# A minibinder along the strands of a CYTH domain

The surface this binder covers on its target, a CYTH domain-containing protein from Actinomycetes, consists of the N-terminal strand, a second stretch of strand, and neighbouring helix and loop residues. The 63-residue binder pairs its first and third strands with the target's through backbone hydrogen bonds.

Target sequence: MQIEYEARFLSIDVDKATAVLREHGAELHQPRTLMRRVVFKNNDIDAAGGWLRLRDEGHQTTLTYKQSTADVSAIDTILEAEITVSGFDETHHLLTAMGFQALRYQENYREEWRLGDLRFDFDTWPDLDTYLEIEGPGQESVKTAAMMLGLDMNTASFGSVDEVYLAILDRDILTEERLVFVAGAAGVPIEK

Starting binder: DDIRVTVRFEKNEDGNFVYVAIASFEKDGLTESLQLRVELEDDDDDEVDALIERAVDAAEALR

The predicted pose of the binder on its target:
């Protein structure tokens, strides 16, 4: 049995946090990388409570099926299958040809640092301040890492980025077909 | 075949701690997972350990 603890902290000063990480011997595992994803459905998987995600992670592209079900015993279950695919655009075209509907296209940046068994993921989404996720093998190791960065565990948050947008910006990004950085902010052109 | 558990925590608006234990395992090339949650007035390691044990027991039953 393997156990992993995680906590998320909103509105991080990235330069300050990464300076502290470097002082403590953490290594930059993945430099700030643009990630992009498309969420797909068709009628059959939508009826089953499922969705597909095609995600370009920079150094690899993944295709993930997720399906959520509610058990009568009040235990929520998730079925998940994930594979690596050879190309983002090619897989997008294949799914479209099979009759899947592209629902949303979204971008974010991720920068990942590591210190021993701890992982630090800095995520930047359009119009949001960067947030940090800390993952580790123990609750105390995650708490200690947060203290090292001057972060207050009483401000830790959980939830999807969708919930962050609602809470901070009063935006429902699930109704937006495109969630992208503006031109000149992240190198994303205004024109296709 | 191993069961993996991810524990996530936050503090809600009432000042209570919310813990979510996500237990996952692989079966027939798929990852199956379930989650359980508990809300505590105090940060209580014994209650978090109990939550983890319940999540593992539920995952073992599905396996």
């Amino acid at each position: 049995m393997q156990i992993e603890y995680e906590a998320r902290f909103l509105s991080i000063d990235v330069d300050k946090a990464t300076a502290v990480l470097r002082e403590h011997g953490a290594e930059l595992h993945q430099p700030r990388t643009l990630m992009r994803r498309v969420v797909f459905k068709n009628n059959d998987i939508d009826a089953a409570g499922g969705w597909l995600r095609l995600r370009d992670e920079g150094h690899q592209t993944t295709l993930t099926y997720k399906q959520s079900t509610a058990d009568v015993s009040a235990i929520d279950t998730i079925l998940e299958a994930e594979i690596t695919v050879s190309g983002f655009d090619e897989t997008h075209h294949l799914l479209t040809a099979m009759g899947f509907q592209a629902l949303r296209y979204q971008e974010n940046y991720r920068e990942e640092w590591r210190l021993g068994d701890l992982r630090f993921d800095f995520d930047t989404w359009p119009d949001l301040d960067t947030y940090l996720e800390i993952e580790g093998p123990g609750q105390e190791s995650v708490k200690t890492a947060a203290m090292m960065l001057g972060l207050d565990m009483n401000t830790a948050s959980f939830g999807s980025v969708d919930e962050v947008y609602l809470a901070i910006l009063d935006r429902d990004i699930l109704t937006e077909e495109r969630l992208v950085f503006v031109a000149g902010a992240a190198g994303v052109p205004i024109e296709k | 075949d191993d069961i993996r558990v991810t524990v996530r925590f936050e503090k809600n608006e009432d000042g209570n701690f919310v813990y979510v234990a996500i237990a996952s395992f692989e079966k027939d090339g798929l990852t199956e997972s379930l989650q359980l949650r508990v809300e505590l007035e105090d940060d209580d390691d014994d209650e978090v350990d109990a939550l983890i044990e319940r999540a593992v027991d539920a995952a073992e039953a599905l396996r």

All structures and binding changes here are computed predictions, not measurements. Each mutant is made from the parent sequence, meaning the best binder so far.

## The first strand and the target's loop

Binder Glu10, which lies against target Ser157 and Phe158 and hydrogen-bonds to the latter's backbone, is mutated to Tyr. Relative to the starting sequence, this makes a better predicted binder, and Tyr10 is carried forward. The hydrogen bond goes, but the ring also reaches target Ala156, probably covering the loop more fully.

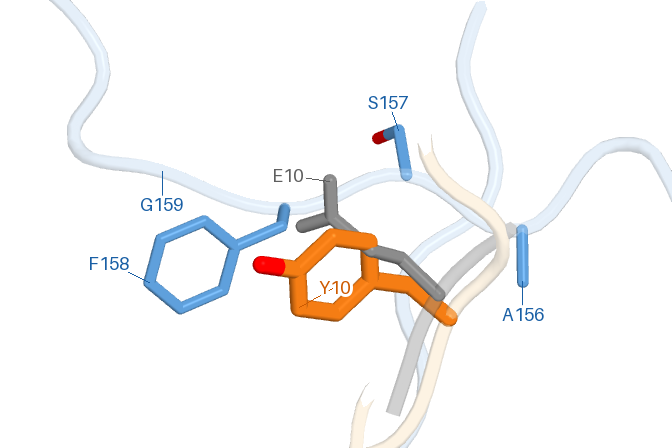
Glu10 to Tyr, old side chain gray and new orange, with target Ala156, Ser157 and Phe158 in blue. These views use one predicted model apiece and draw its polar contacts as dashes; the text goes by what most predictions agree on, which may be fewer bonds.

Val7 to Tyr comes with Lys11 to Asn. Val7 pairs with the backbone of target Glu4 and Glu6 and touches Tyr5, while Lys11 hydrogen-bonds to target Asn154. Modelled association seems to hold, and the parent stays. Tyr7 adds target Ile3, Asn11 has no steady partner, and the binder shifts, so gains may offset losses.

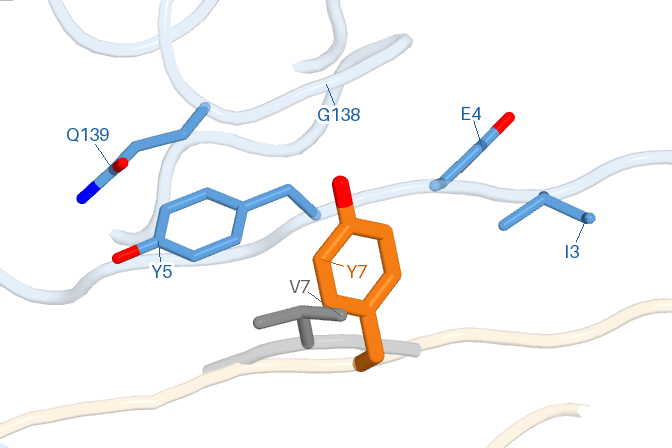
Val7 to Tyr beside target Ile3, Glu4 and Tyr5.

Thr6 to Pro changes a residue that only grazes target Glu4 and Glu6. Predicted affinity is lower. Binder Val5 loses target Ile3, plausibly because proline, with its constrained backbone and missing amide hydrogen, distorts the pairing strand.

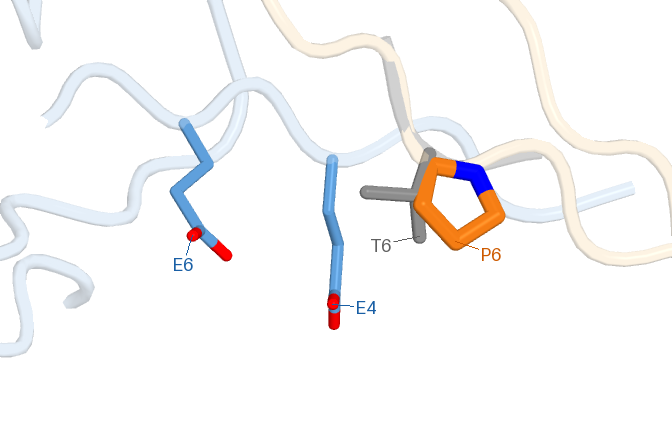
Thr6 to Pro beside target Glu4 and Glu6.

## The third strand

Arg37 to Tyr alters a position with no lasting target contact. The mutant is predicted to bind as before and is not kept. Tyrosine finds no partner either, which probably explains the indifference.

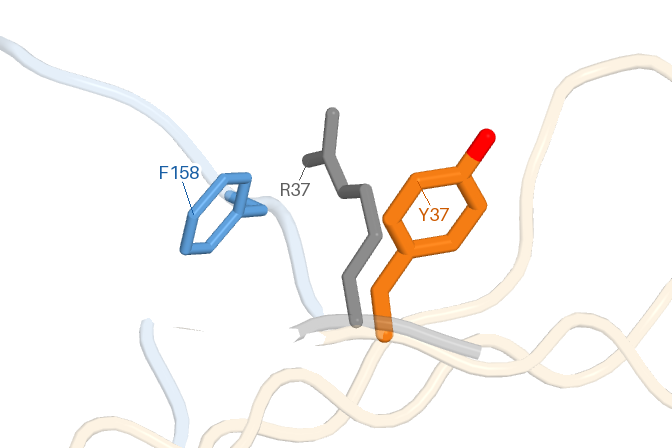
Arg37 to Tyr, with target Phe158.

Gln35 to Glu puts a charge on a residue whose backbone bonds to target Asp76. Compared with the parent, it is a better binder in the model, and Glu35 is retained. The backbone bond disappears and Glu35 merely brushes target Phe158, so the contacts do not explain the gain.

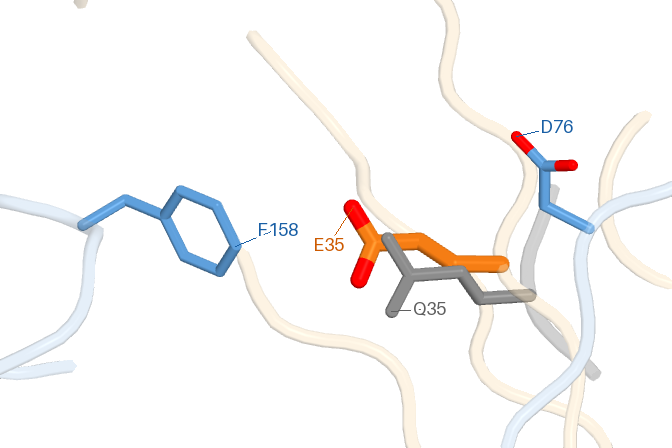
Gln35 to Glu, with target Asp76 and Phe158.

## Around the target's N-terminal strand and helices

Phe9 to Asn is combined with Asp43 to Thr. Phe9 nestles among target Tyr5, Glu6, Ala7, Gln139, Val142, Lys143 and Met153, and Asp43 forms a salt bridge with target Lys143. Computed association seems to deteriorate sharply. Asn9 hardly reaches the target and the bridge is gone; either loss could be responsible.

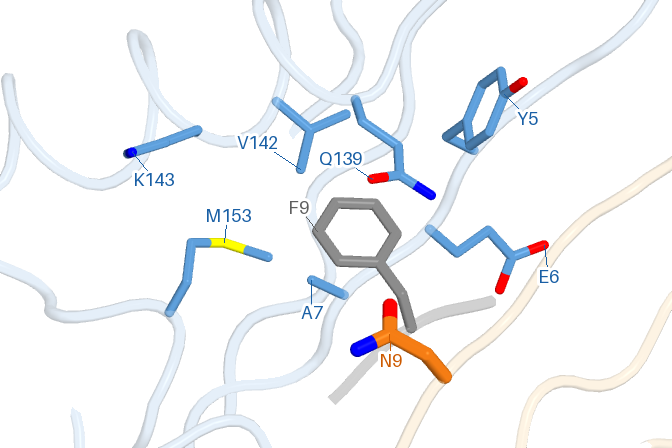
Phe9 to Asn among target Tyr5, Ala7, Val142 and Met153.

Tyr10 to Glu restores the original residue where the ring covers target Ala156, Ser157 and Phe158. Expected affinity is much lower. Glutamate regains its hydrogen bond but leaves target Ala156, and binder Phe9 loses some packing, suggesting that Tyr10 also helps seat its neighbour.

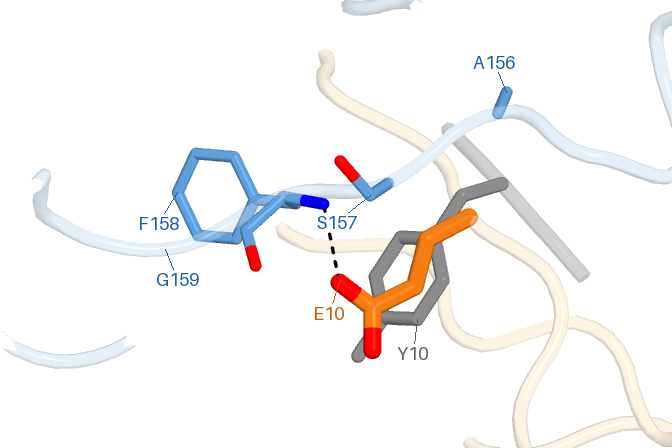
Tyr10 to Glu beside target Ala156, Ser157 and Phe158.

Arg4 to Val replaces a side chain in faint contact with target Gln2. This mutant is predicted to bind more loosely. Valine makes the same faint contact, leaving the cause unclear.

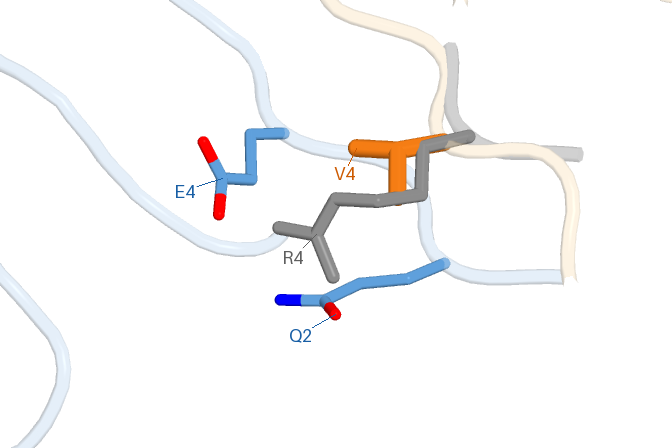
Arg4 to Val near target Gln2 and Glu4.

Phe9 to Pro changes the residue that fills the pocket around target Val142 and Met153 and bonds to the backbone of target Glu6. The result is a poorer predicted binder than the parent. Proline only skims the pocket and the backbone bond is lost, both plausible costs.

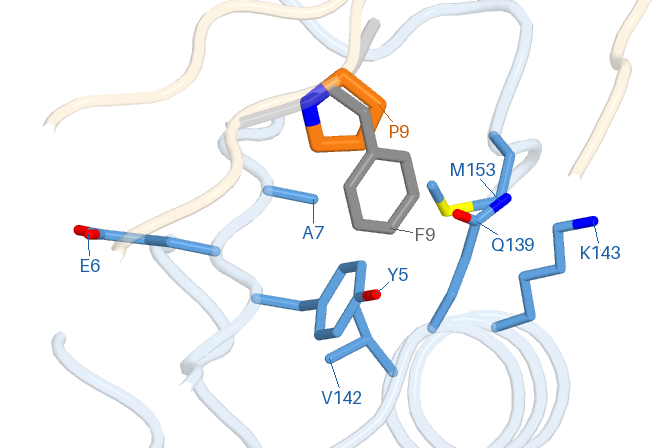
Phe9 to Pro among target Glu6, Ala7, Val142 and Met153.

Tyr19 to Glu, on the binder's second strand, replaces a ring that leans on and hydrogen-bonds to target Gln139. Modelled association appears to weaken greatly. Glu19 still makes a hydrogen bond there, so the lost ring packing or the added charge is the likelier cause.

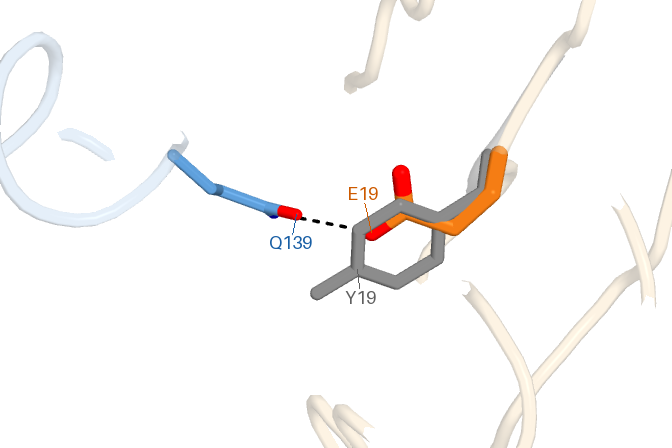
Tyr19 to Glu beside target Gln139.

## The target's second stretch of strand

Leu30 to Trp is paired with Asp43 to Glu. Leu30, on the third strand, touches target Ala81, while Asp43 bridges from a loop to target Lys143. Predicted affinity is higher, and both mutations join the parent sequence. Trp30 spreads over target Tyr65, Leu79, Glu80 and Ala81, and Glu43 keeps the bridge. The broader packing is an appealing explanation, but neither mutation is tested alone.

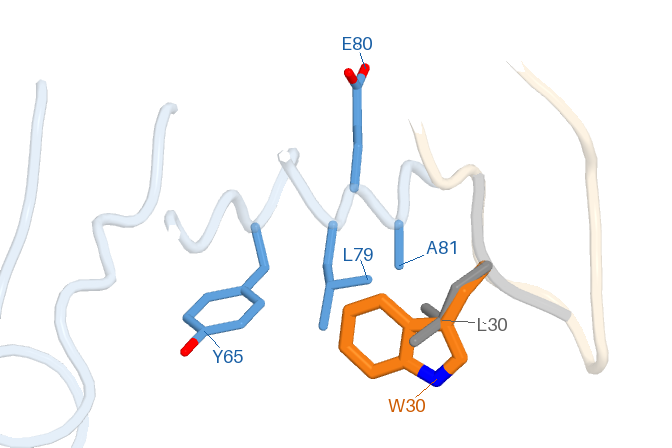
Leu30 to Trp with target Tyr65, Leu79, Glu80 and Ala81.

## Along both strand pairings

Val7 to Ile, next to target Tyr5, accompanies Tyr10 to Glu, on the target loop at Ala156 to Phe158. The mutant is expected to bind far more loosely. Ile7 keeps valine's contacts, whereas Glu10 gives up target Ala156 and binder Phe9 again loses packing. Given its earlier effect alone, Glu10 is the probable cause.

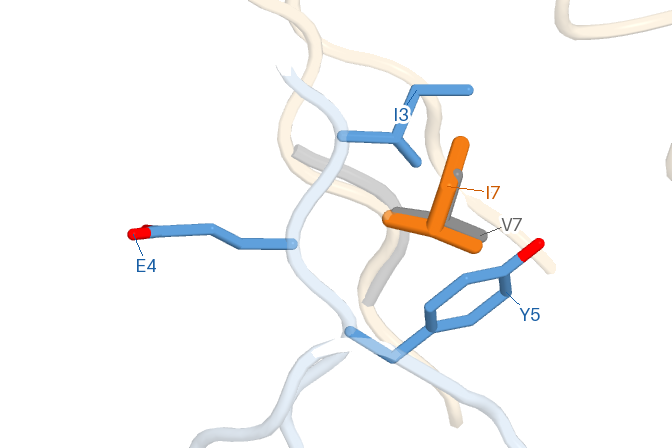
Val7 to Ile beside target Ile3, Glu4 and Tyr5.

Arg4 to His comes with Phe17 to Ile. Arg4 grazes target Gln2, and Phe17, on the second strand, has no stable target contact. The model finds this binder about equivalent to the parent, which stays. His4 hydrogen-bonds to target Gln2 and Ile17 brushes target Gln139, but binder Glu43 nears the like-charged target Glu140, perhaps cancelling any benefit.

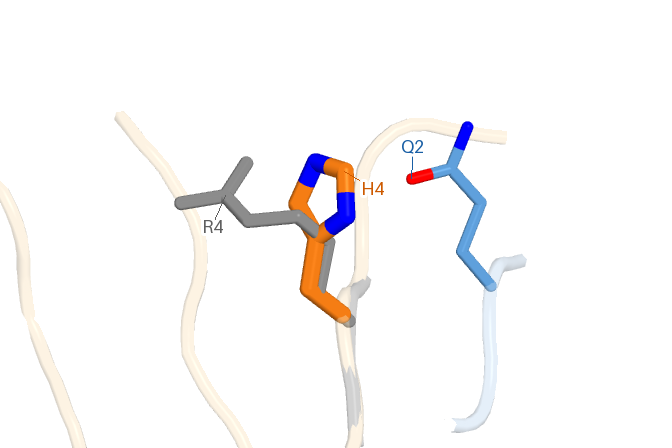
Arg4 to His beside target Gln2.

Lys11 to Val replaces a side chain that rests on and hydrogen-bonds to target Asn154. Predicted association seems to hold, and the parent is unchanged. Val11 still touches that residue and gains a backbone bond to target Ala156, possibly an even trade.

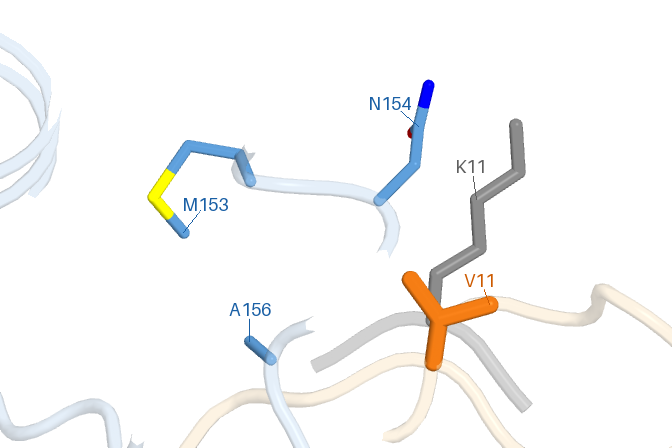
Lys11 to Val with target Met153, Asn154 and Ala156.

Lys11 to Thr puts a small polar residue at the same contact with target Asn154. Computed affinity is about the same, so Lys11 remains. Threonine keeps the packing without the hydrogen bond, suggesting that the bond contributes little.

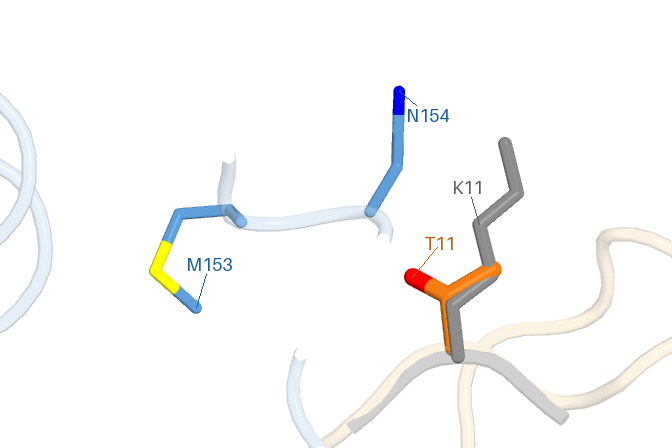
Lys11 to Thr with target Met153 and Asn154.

Arg4 to His, near target Gln2, returns with Glu32 to Ile, at a third-strand position lying against target Leu79. The mutant is predicted to bind as before and is set aside. His4 bonds to target Gln2 and reaches Glu4, while Ile32 keeps the old contact. Added contacts evidently need not improve a design.

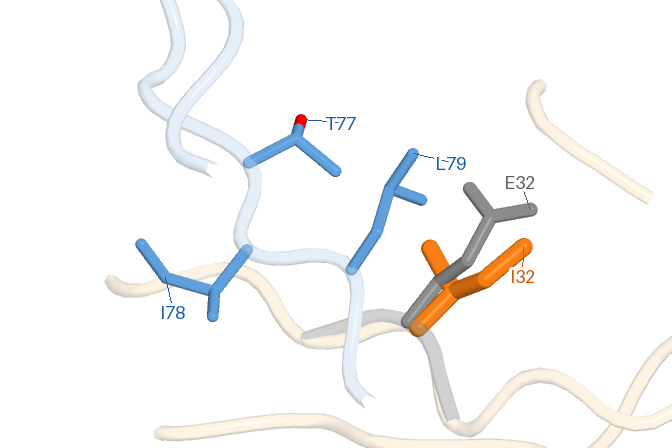
Glu32 to Ile beside target Thr77, Ile78 and Leu79.

Arg37 to Glu reverses the charge of a residue with no steady target partner. This gives an equivalent binder in the model, and the parent stands. Like tyrosine earlier, glutamate stays clear of the target, probably too distant to matter.

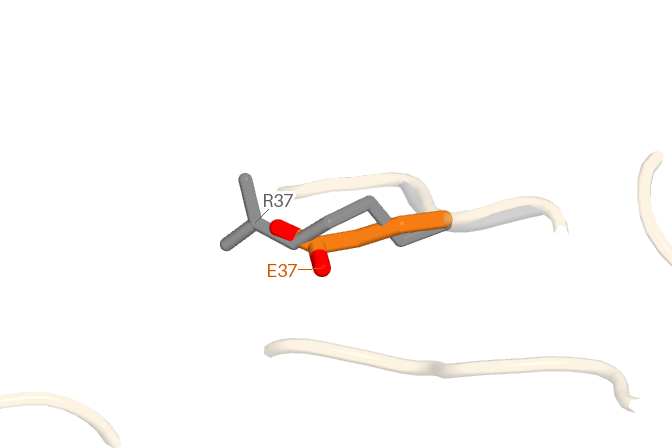
Arg37 to Glu, with no target residue close enough to draw.

Phe9 to Ser shrinks the side chain lodged among target Tyr5, Ala7, Val142 and Met153. Predicted association seems to deteriorate severely. Serine keeps the backbone bond to target Glu6 but none of the packing, which points to the ring as the important part. Proline's light pocket contacts may be why it costs less.

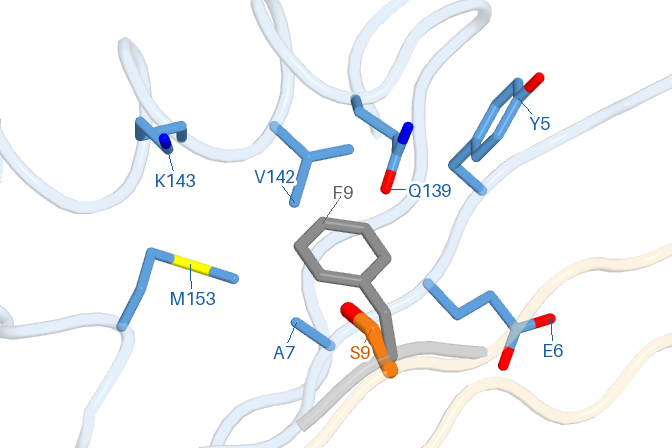
Phe9 to Ser among target Tyr5, Ala7, Val142 and Met153.

## The whole interface

The best design carries Glu10 to Tyr, Leu30 to Trp, Gln35 to Glu and Asp43 to Glu. It is predicted to bind far better than the starting sequence, with a confidently modelled interface.

Final binder: DDIRVTVRFYKNEDGNFVYVAIASFEKDGWTESLELRVELEDEDDDEVDALIERAVDAAEALR

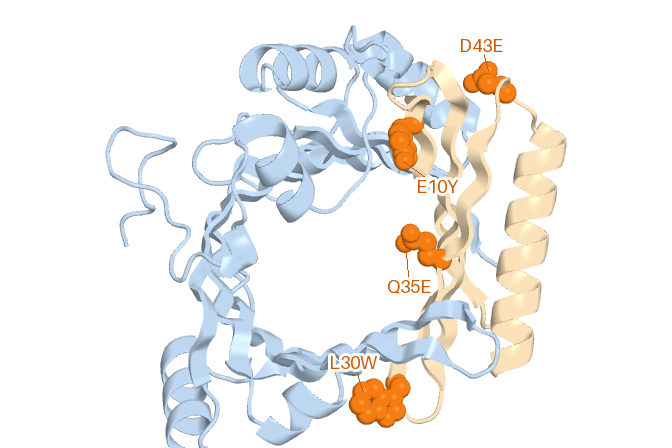
The final complex, with the target pale blue, the binder pale orange and side chains that differ from the start as orange spheres.

The predictions favor a binder that pairs backbones with both target strands, through Val5, Val7 and Phe9 on one side and Thr31 and Ser33 on the other. On that framework they favor aromatic side chains: Phe9 in the largely hydrophobic pocket, Tyr10 over the loop around target Phe158, and Tyr19 near target Gln139. Bulky Trp30 and acidic Glu43, which faces target Lys143, are favored as a pair, and Glu35 helps for reasons the contacts do not reveal.

Binder positions 11 and 37 tolerate every substitution tried. The predictions argue against proline in the first strand, small or polar residues at position 9, glutamate at 10 or 19, and valine at 4.